Researcher: The target is a type II toxin-antitoxin system VapC family toxin from a Solirubrobacterales bacterium: MLCFDSSALIKCYREEEHSPWVREVMEGDPDWCGSALLATEGPIALASSVPEVDALQVADARISRDLGFFFLVAVDADCLFRAVDIGRDFRLRTLDAIHLAAARILPSECSFLTFDDRQREAAESLGLKVIAPPV

The starting design is a 94-residue minibinder: QSLKGFIREDRVLSPENLSVMEGLVEEVLNSDDDDSEEADDIEIILRTQVAAIVLFLPNLAGYKAKLVALYNAGAKKKEKARVVREFLSEVRKQ

The predicted pose of the binder on its target:
């Protein structure tokens, strides 16, 4: 299973450093998962970073379609309590801690895909497998 | 086929989850700083939770639509938080 934070996922739907690599990783593991935040935070982040209206409409359509295939973890009280502990222990922003809490709630071993060094270090300390871009 | 996510009715509608959402609403309403990153994160959490609850209470979908319209109009965070408070009050009546 391949678990995402929002910043990693949105690279698939716009052109930036590592976008081709993220697409290859997604194609190699079709069992996509993450927090239900992906369905809210993802489109918001695309809207702020894709300035051309027609390109944004295409990106929105693609991410919305793909999110229909995700195993999504609800941002419920249990998830939020876990995220508080993770955020305090690793000094993470709230939304970043929620993505890690979701990865820990998943019923199967998952690989956590991130580009953020602090999230990577937290994920490793939590016993998660981490996929990071090649240097 | 891809695995579908499970947003569970018994968890998202639980009194505990509703109380957590009410606490987040009050944090926004009592904040002196509308520009904080924490307030932005709370709004995303609340928006996500409203969408999840509406899956099981479609008669309240009007609140989801009202929140989306306020976000698109750039409404103040406290105005959006008051709408979420009304929504949670209606959820508890169900």
């Amino acid at each position: 299973m391949l678990c995402f934070d929002s910043s990693a996922l949105i690279k698939c739907y716009r052109e930036e450093e590592h976008s081709p690599w993220v697409r290859e990783v997604m194609e190699g593991d079709p069992d996509w998962c993450g927090s239900a935040l992906l369905a809210t935070e993802g489109p918001i982040a695309l809207a702020s970073s894709v300035p051309e209206v027609d390109a944004l409409q295409v990106a929105d359509a693609r991410i919305s379609r793909d999110l229909g295939f995700f195993f999504l973890v609800a941002v419920d009280a249990d998830c939020l309590f876990r995220a508080v502990d993770i955020g305090r222990d690793f000094r993470l922003r709230t939304l970043d801690a929620i993505h890690l809490a979701a990865a820990r709630i998943l019923p199967s071993e998952c690989s956590f895909l991130t580009f953020d060094d602090r999230q990577r270090e937290a994920a490793e300390s939590l016993g998660l497998k981490v996929i990071a871009p090649p240097v | 086929q891809s695995l579908k996510g499970f947003i569970r009715e018994d968890r998202v509608l639980s009194p505990e989850n509703l109380s957590v959402m009410e606490g987040l609403v009050e944090e926004v309403l009592n904040s002196d700083d509308d520009d904080s990153e924490e307030a932005d994160d709370i709004e995303i959490i609340l928006r996500t939770q409203v969408a999840a609850i509406v899956l099981f209470l479609p008669n309240l979908a009007g609140y989801k639509a009202k929140l989306v319209a306020l976000y698109n109009a750039g409404a103040k965070k406290k105005e959006k938080a008051r709408v979420v408070r009304e929504f949670l009050s209606e959820v508890r009546k169900q």

Where does it sit?

Modeller: The structures and effects on binding are all computed estimates, not measured results. The binder's third helix lays Ile44, Ile45 and Thr48 across a largely nonpolar target patch that includes Leu37, Thr40, Leu80, Leu95 and Ile98, while binder Glu37 pairs with target Arg93. The second helix meets target Asp76, Ala77 and Phe81, and the opening loop lies against target Phe71 and Ala74. This design is our baseline until a candidate beats it.

Researcher: Would trading the baseline for the S2M candidate improve our hit?

Modeller: No, it's predicted to be a lateral change, so the baseline stays. Binder Ser2, in the opening loop, has no lasting contact with the target, and the longer, greasier methionine finds none either.

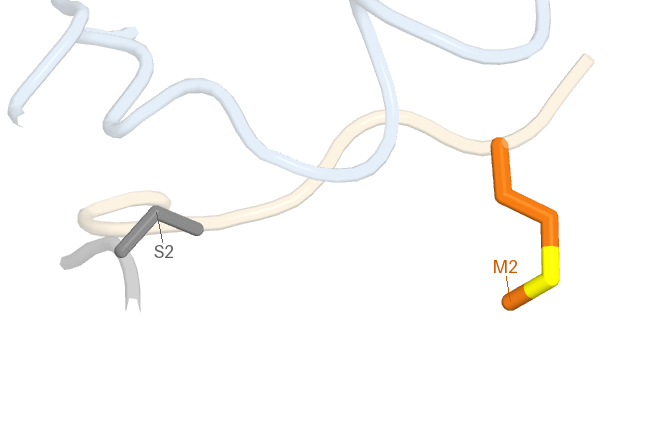
S2M, with the old side chain gray and the new one orange; target residues, blue in close-ups, are too distant to appear here. Only one of the repeated predictions is pictured each time, with dashes for its possible hydrogen bonds; the discussion ignores those that don't recur across predictions.

Researcher: What's the binding outcome of K4Q, G5D and F6R together?

Modeller: A predicted reduction. Binder Phe6 rests against target Phe71, which Lys4 and Gly5 also graze, whereas the candidate cannot be placed reliably. Replacing an aromatic ring with a charged group may spoil that packing, though losing glycine's flexibility or lysine's charge could also matter.

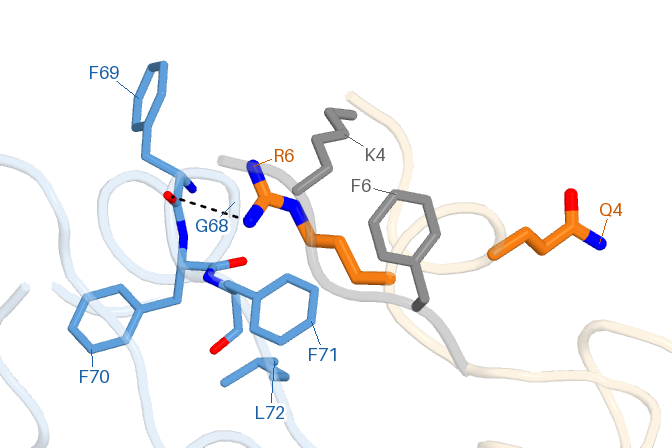
F6R and K4Q beside the target stretch from Gly68 to Leu72.

Researcher: Does the E16K candidate retain less affinity than the baseline?

Modeller: No, its predicted affinity is about the same, and Glu16 stays. At this position in the binder's second helix, glutamate and lysine both lie against target Ala77 and Phe81. That suggests the contact relies more on the side chain's carbon stem than on its charge.

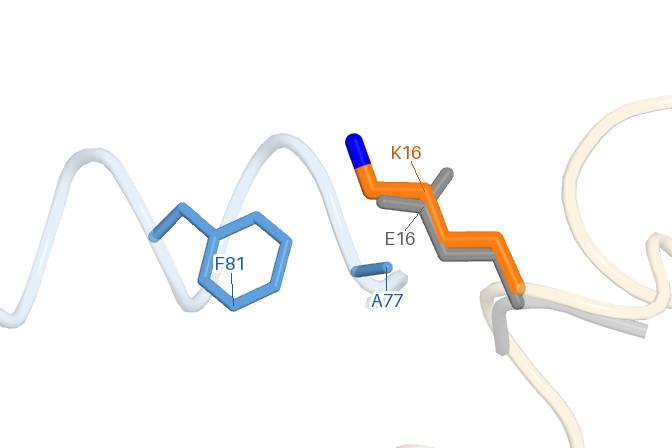
E16K next to target Ala77 and Phe81.

Researcher: Would adopting R11E with A69D improve our hit?

Modeller: No, the prediction is a setback. Binder Arg11, in the first helix, brushes target Asp76, while Ala69, in the fourth, has no regular partner on the target. After the swaps, the binding position is uncertain. Glutamate may repel Asp76, but the aspartate could equally disturb the binder's own helix.

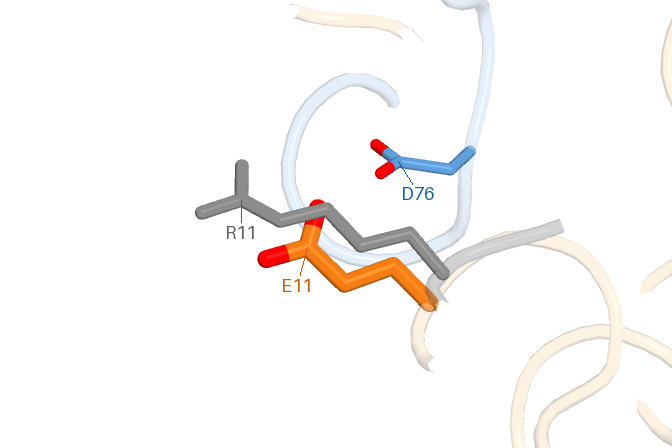
R11E near target Asp76.

Researcher: What happens to binding with E16D and D41E?

Modeller: A large predicted reduction. Binder Glu16 normally meets target Ala77 and Phe81, and Asp41, in the third helix, sits against target Leu95. The candidate has no dependable fit. Both swaps preserve charge, so side-chain length or helix preference is the likelier problem, at either position.

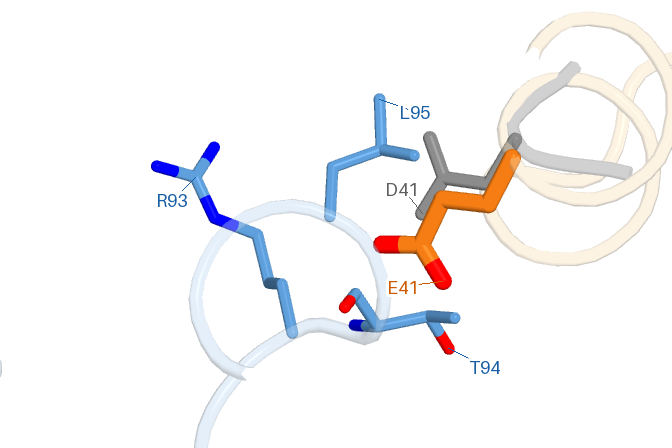
D41E overlaid on the earlier pose, with target Arg93, Thr94 and Leu95.

Researcher: Does D41M alone leave less affinity than the baseline has?

Modeller: Yes, far less is predicted. Methionine might seem a natural partner for target Leu95, yet no convincing complex emerges. Target Arg93 is also close to binder Asp41, so this spot may need a side chain that is both short and acidic.

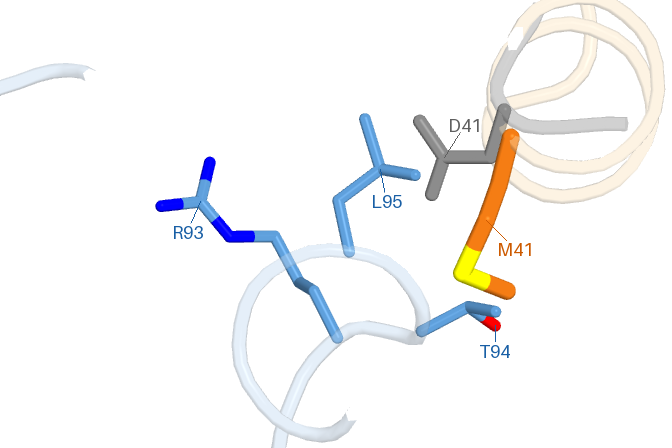
D41M on the earlier pose, beside target Arg93, Thr94 and Leu95.

Researcher: Would a candidate with V20L and I45F improve on the baseline?

Modeller: No, it's modelled as a major setback, with no clear docking position. Binder Val20 touches target Phe81, and Ile45 nestles among target Leu80, Leu95 and Ile98. Both replacements remain hydrophobic but add bulk, so crowding is plausible, though neither swap can be singled out.

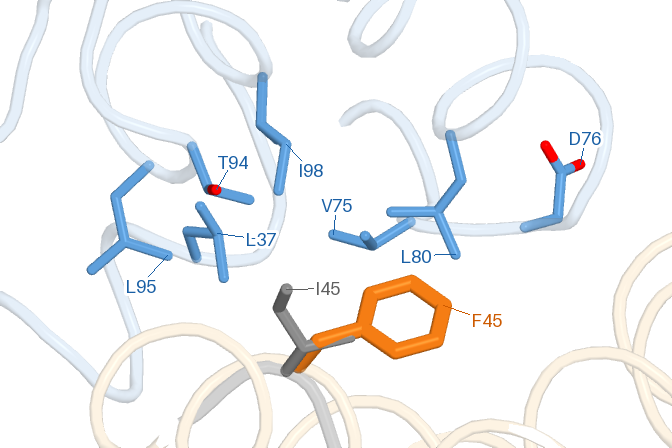
I45F on the earlier pose, among target residues including Leu37, Leu80, Leu95 and Ile98.

Researcher: What's the binding outcome of V20W?

Modeller: A steep reduction in predicted binding. The compact valine in the binder's second helix fits against target Phe81, while the tryptophan version has no trustworthy placement. Its broad ring system probably needs more room than this position offers.

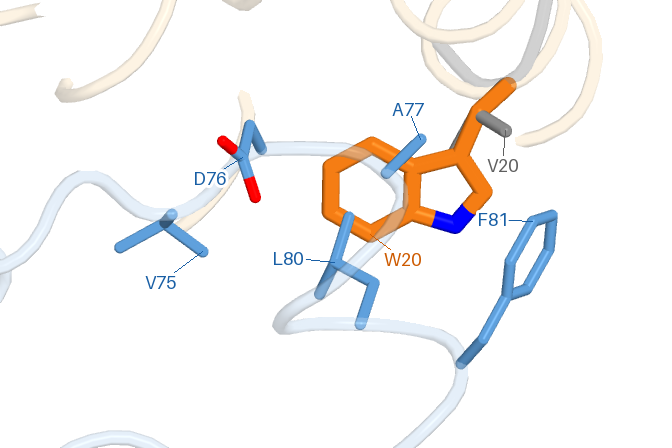
V20W on the earlier pose, near target Ala77, Leu80 and Phe81.

Researcher: Does the L24I candidate retain less affinity than the baseline?

Modeller: No, it's predicted to hold more, and it becomes the baseline. Leucine and isoleucine both just graze target Leu80 from the binder's second helix, and binder Ile45 actually loses its packing against Leu80. The contacts don't explain the gain. Moving the side chain's branch point may alter packing within the binder.

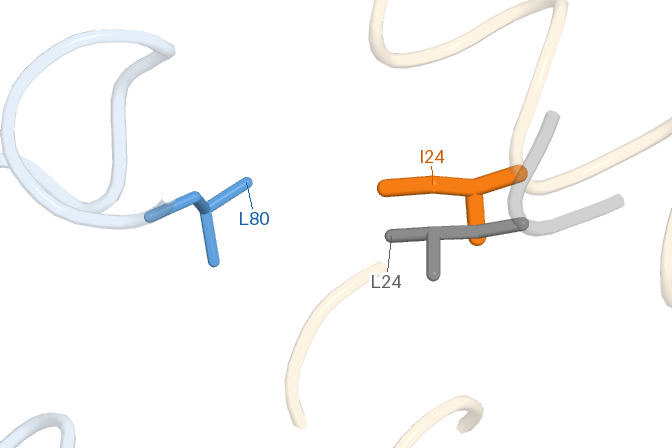
L24I beside target Leu80.

Researcher: Would adding L3F and I44V improve our hit?

Modeller: No, a large setback is predicted. At binder position 3, leucine lies against target Phe71, whereas phenylalanine meets target Ala39 and Leu72. In the third helix, Val44 keeps the isoleucine's contacts with target Thr40, Glu41 and Leu95 but no longer reaches the target's own Ile44. Either the altered loop packing or the shorter side chain could be responsible.

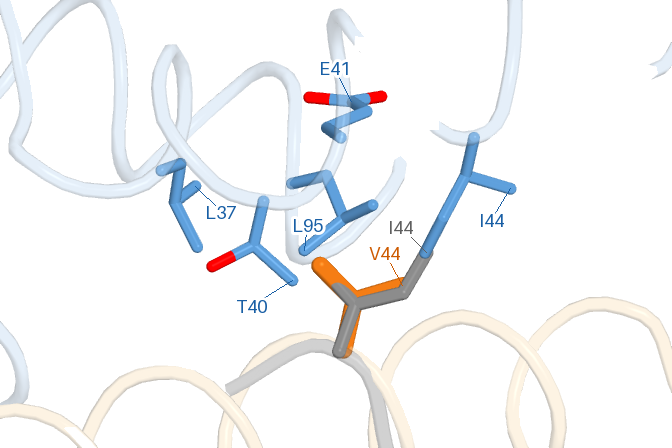
I44V with target Leu37, Thr40, Glu41, Ile44 and Leu95.

Researcher: What does A39V do to binding?

Modeller: It brings a large predicted reduction. Binder Ala39 has no persistent target contact, so the contacts can't explain why the candidate's placement becomes uncertain. Valine favors helices less than alanine does and might unsettle the start of the third helix.

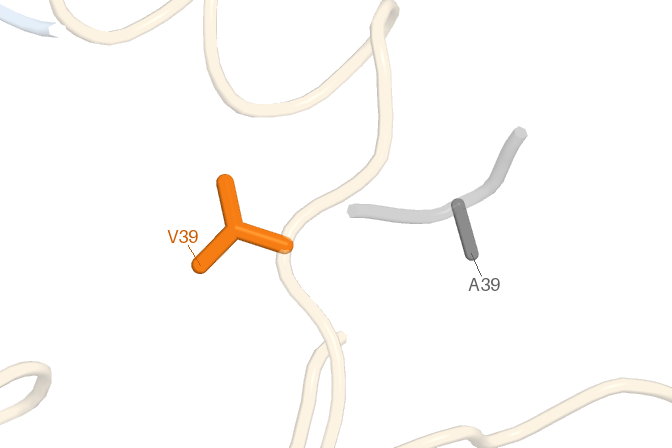
A39V on the earlier pose, with no target residue near enough to draw.

Researcher: Does the S36D candidate retain less affinity?

Modeller: Yes, much less in the prediction, and its position on the target is unresolved. Binder Ser36 sits in the loop just before the third helix, without a stable target contact to account for this. Aspartate adds charge to an already very acidic stretch, which might distort it.

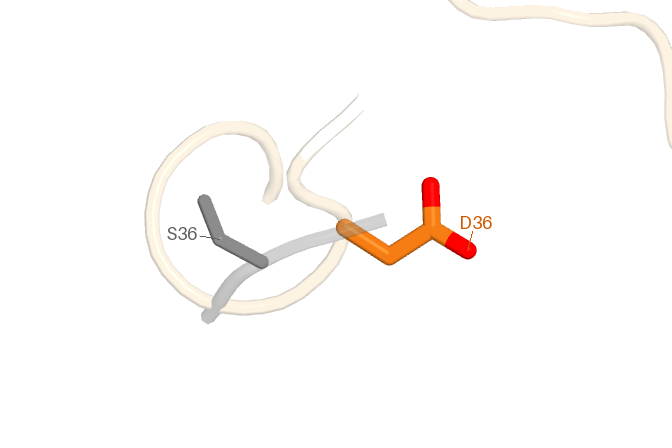
S36D on the earlier pose, with no target residue within drawing range.

Researcher: Would trading the baseline for S2H, L3S and A52Q improve our hit?

Modeller: Yes, a predicted improvement, and all three join L24I in the baseline. Where binder Ala52 makes no lasting contact, Gln52 reaches from the third helix to target Ala74 and Val75 and hydrogen-bonds to the Val75 backbone. Binder Thr48 gains packing against Val75 too. In the opening loop, His2 now skims target Phe69 and Phe70, and position 3 moves from target Phe71 to Gly68. Glutamine's amide suits an accessible backbone, making it an attractive explanation, but the loop swaps may contribute as well.

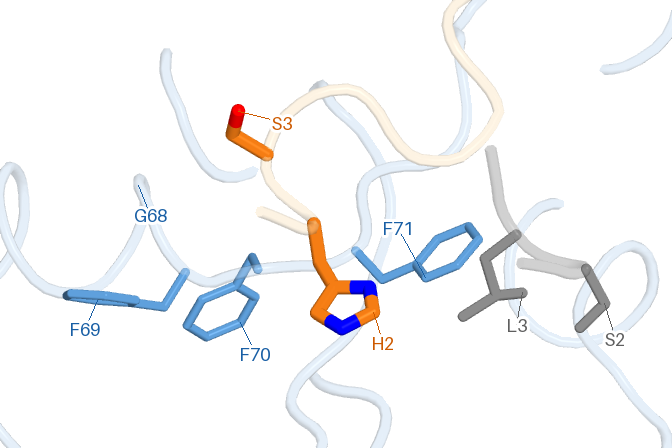
L3S and S2H beside target Gly68, Phe69, Phe70 and Phe71, with the old binder laid onto the new pose.

Researcher: What's the binding outcome of H2Q, E16D and D41E?

Modeller: A large computed reduction, leaving no reliable arrangement of the complex. In this baseline, binder His2 lightly touches target Phe69 and Phe70, Glu16 meets target Ala77, and Asp41 forms a salt bridge with target Arg93 while resting on Leu95. Glutamate's extra carbon could misplace that charge, though the accompanying swaps prevent a firm attribution.

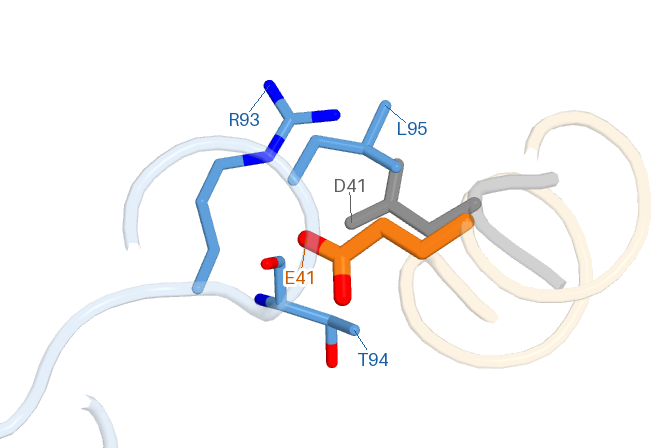
D41E superimposed on the earlier pose, near target Arg93, Thr94 and Leu95.

Researcher: Does D41E paired with Q52M retain less affinity than the baseline?

Modeller: Yes, far less is expected, and the candidate can't be docked with confidence. Methionine lacks the amide that binder Gln52 offers the target's Val75 backbone, while lengthening Asp41 may strain its bridge to target Arg93. D41E keeps appearing in weaker predictions, but never by itself.

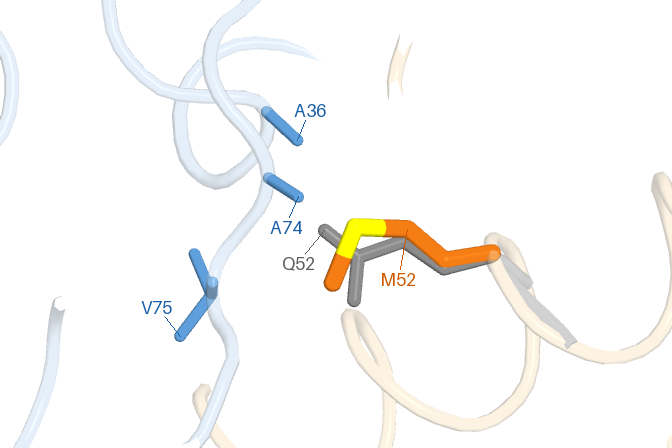
Q52M on the earlier pose, with target Ala36, Ala74 and Val75.

Researcher: Would Q52R alone improve our hit?

Modeller: No, it's a severe predicted setback. Glutamine's packing and hydrogen bond at target Ala74 and Val75 give way to an ill-defined complex. Earlier baselines dock with alanine here, so losing the hydrogen bond is probably only part of it. Arginine's bulk or positive charge may fit poorly against this target loop.

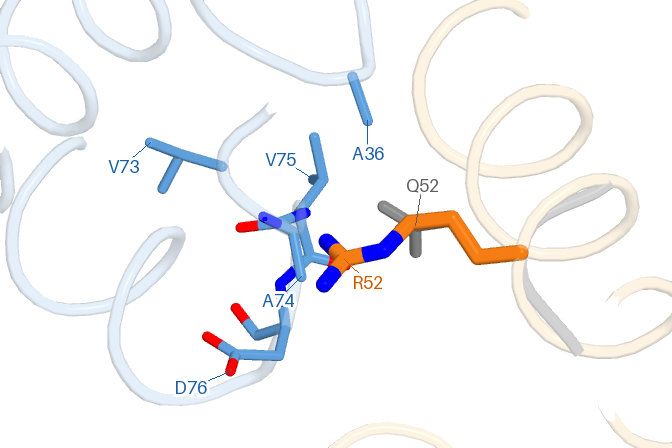
Q52R on the earlier pose, beside target Ala36 and Val73 through Asp76.

Researcher: How does binding respond to R11I with E16M?

Modeller: With a large predicted reduction and no settled binding position. In this baseline, binder Arg11 forms salt bridges with target Asp76 and Asp78, which isoleucine cannot do. Methionine could in principle preserve Glu16's packing against target Ala77, so losing arginine is the likelier cause, though it isn't isolated.

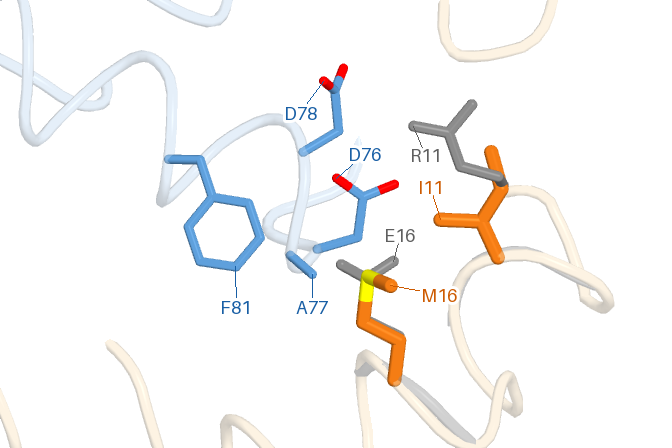
R11I and E16M on the earlier pose, with target Asp76, Ala77, Asp78 and Phe81.

Researcher: Does a candidate with R11Q, E16L and Q49P retain less affinity?

Modeller: Yes, its modelled affinity is much lower and its placement doubtful. Glutamine removes the charge that binder Arg11 presents to target Asp76 and Asp78, and leucine changes the side chain facing target Ala77. Proline replaces Gln49, which hydrogen-bonds to the target's Val75 backbone, and may also kink the third helix. Any of these could contribute.

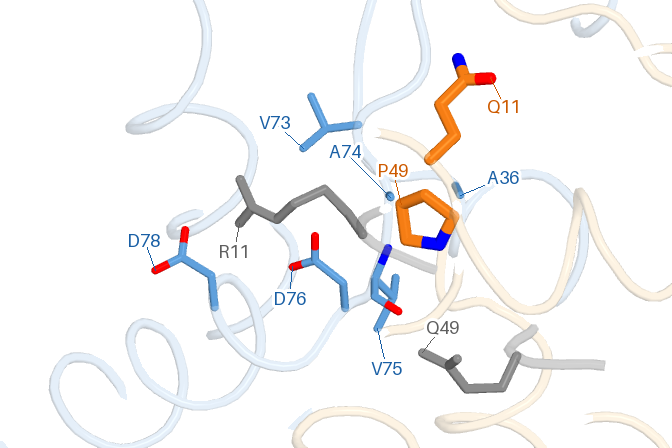
R11Q and Q49P on the earlier pose, with target residues including Val75, Asp76 and Asp78.

Researcher: Would moving to Q1S with E43A improve our hit?

Modeller: Yes, an improvement is predicted, and both swaps are kept. Neither binder position has a consistent target contact before or after, so the contacts offer no explanation. Alanine at 43 might steady the third helix or ease repulsion among its acidic residues, but its effect can't be separated from that of the terminal serine.

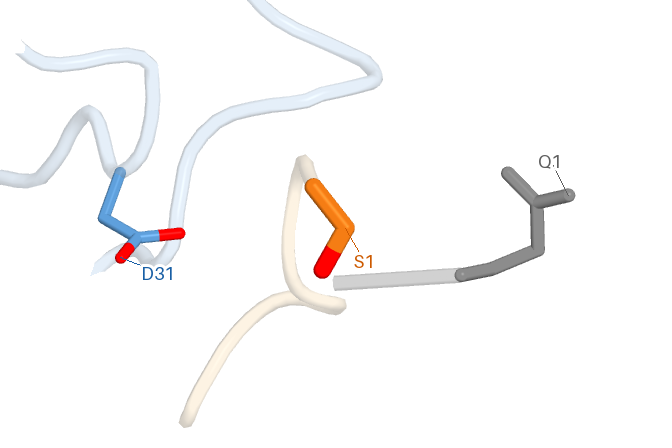
Q1S near target Asp31, with the old binder laid onto the new pose.

Researcher: Which design comes out best overall?

Modeller: The one carrying Q1S, S2H, L3S, L24I, E43A and A52Q. It is predicted to bind far better than the start, with a confidently modelled interface. Its sequence is: SHSKGFIREDRVLSPENLSVMEGIVEEVLNSDDDDSEEADDIAIILRTQVAQIVLFLPNLAGYKAKLVALYNAGAKKKEKARVVREFLSEVRKQ

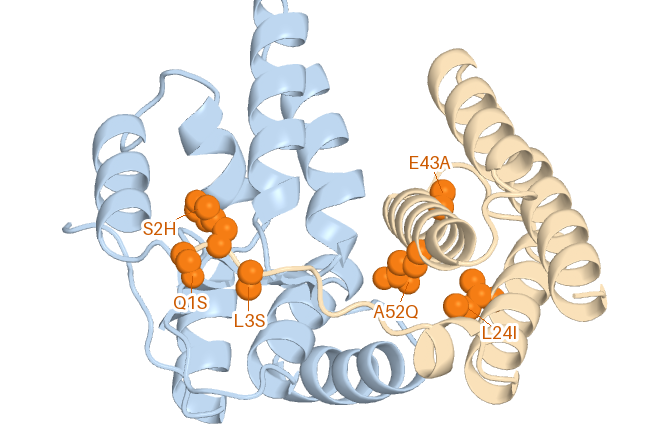
The whole final complex, with the target pale blue, the binder pale orange and side chains that differ from the start as orange spheres.

Researcher: So what does this target want from a binder?

Modeller: The predictions favor a helix with closely fitted hydrophobic side chains and polar anchors on either side. Binder Ile44 and Ile45 cover the patch around target Leu95, and Thr48 hydrogen-bonds to target Thr40. At one end, acidic Glu37 and the short Asp41 pair with target Arg93. At the other, Gln49 and Gln52 offer neutral amides to the target's Val75 backbone.

Around that helix, the favored binder keeps aromatic Phe6 against target Phe71, with a backbone hydrogen bond to target Leu72. Binder Ile7 meets target Ala74, Asn17 bonds to the target's Ala77 backbone, and Tyr71 rests on target Ile44. A positive charge at binder position 11 appears to suit the nearby target aspartates, isoleucine is preferred over leucine at 24, and 16 accepts glutamate or lysine.

The predictions argue against tryptophan at binder position 20, methionine and probably glutamate at 41, and arginine at 52. Resizing 44 or 45 and putting proline at 49 also look risky, although that evidence comes from combined swaps. They also favor keeping Ser36 and Ala39, since even residues without a lasting target contact can strongly affect predicted binding.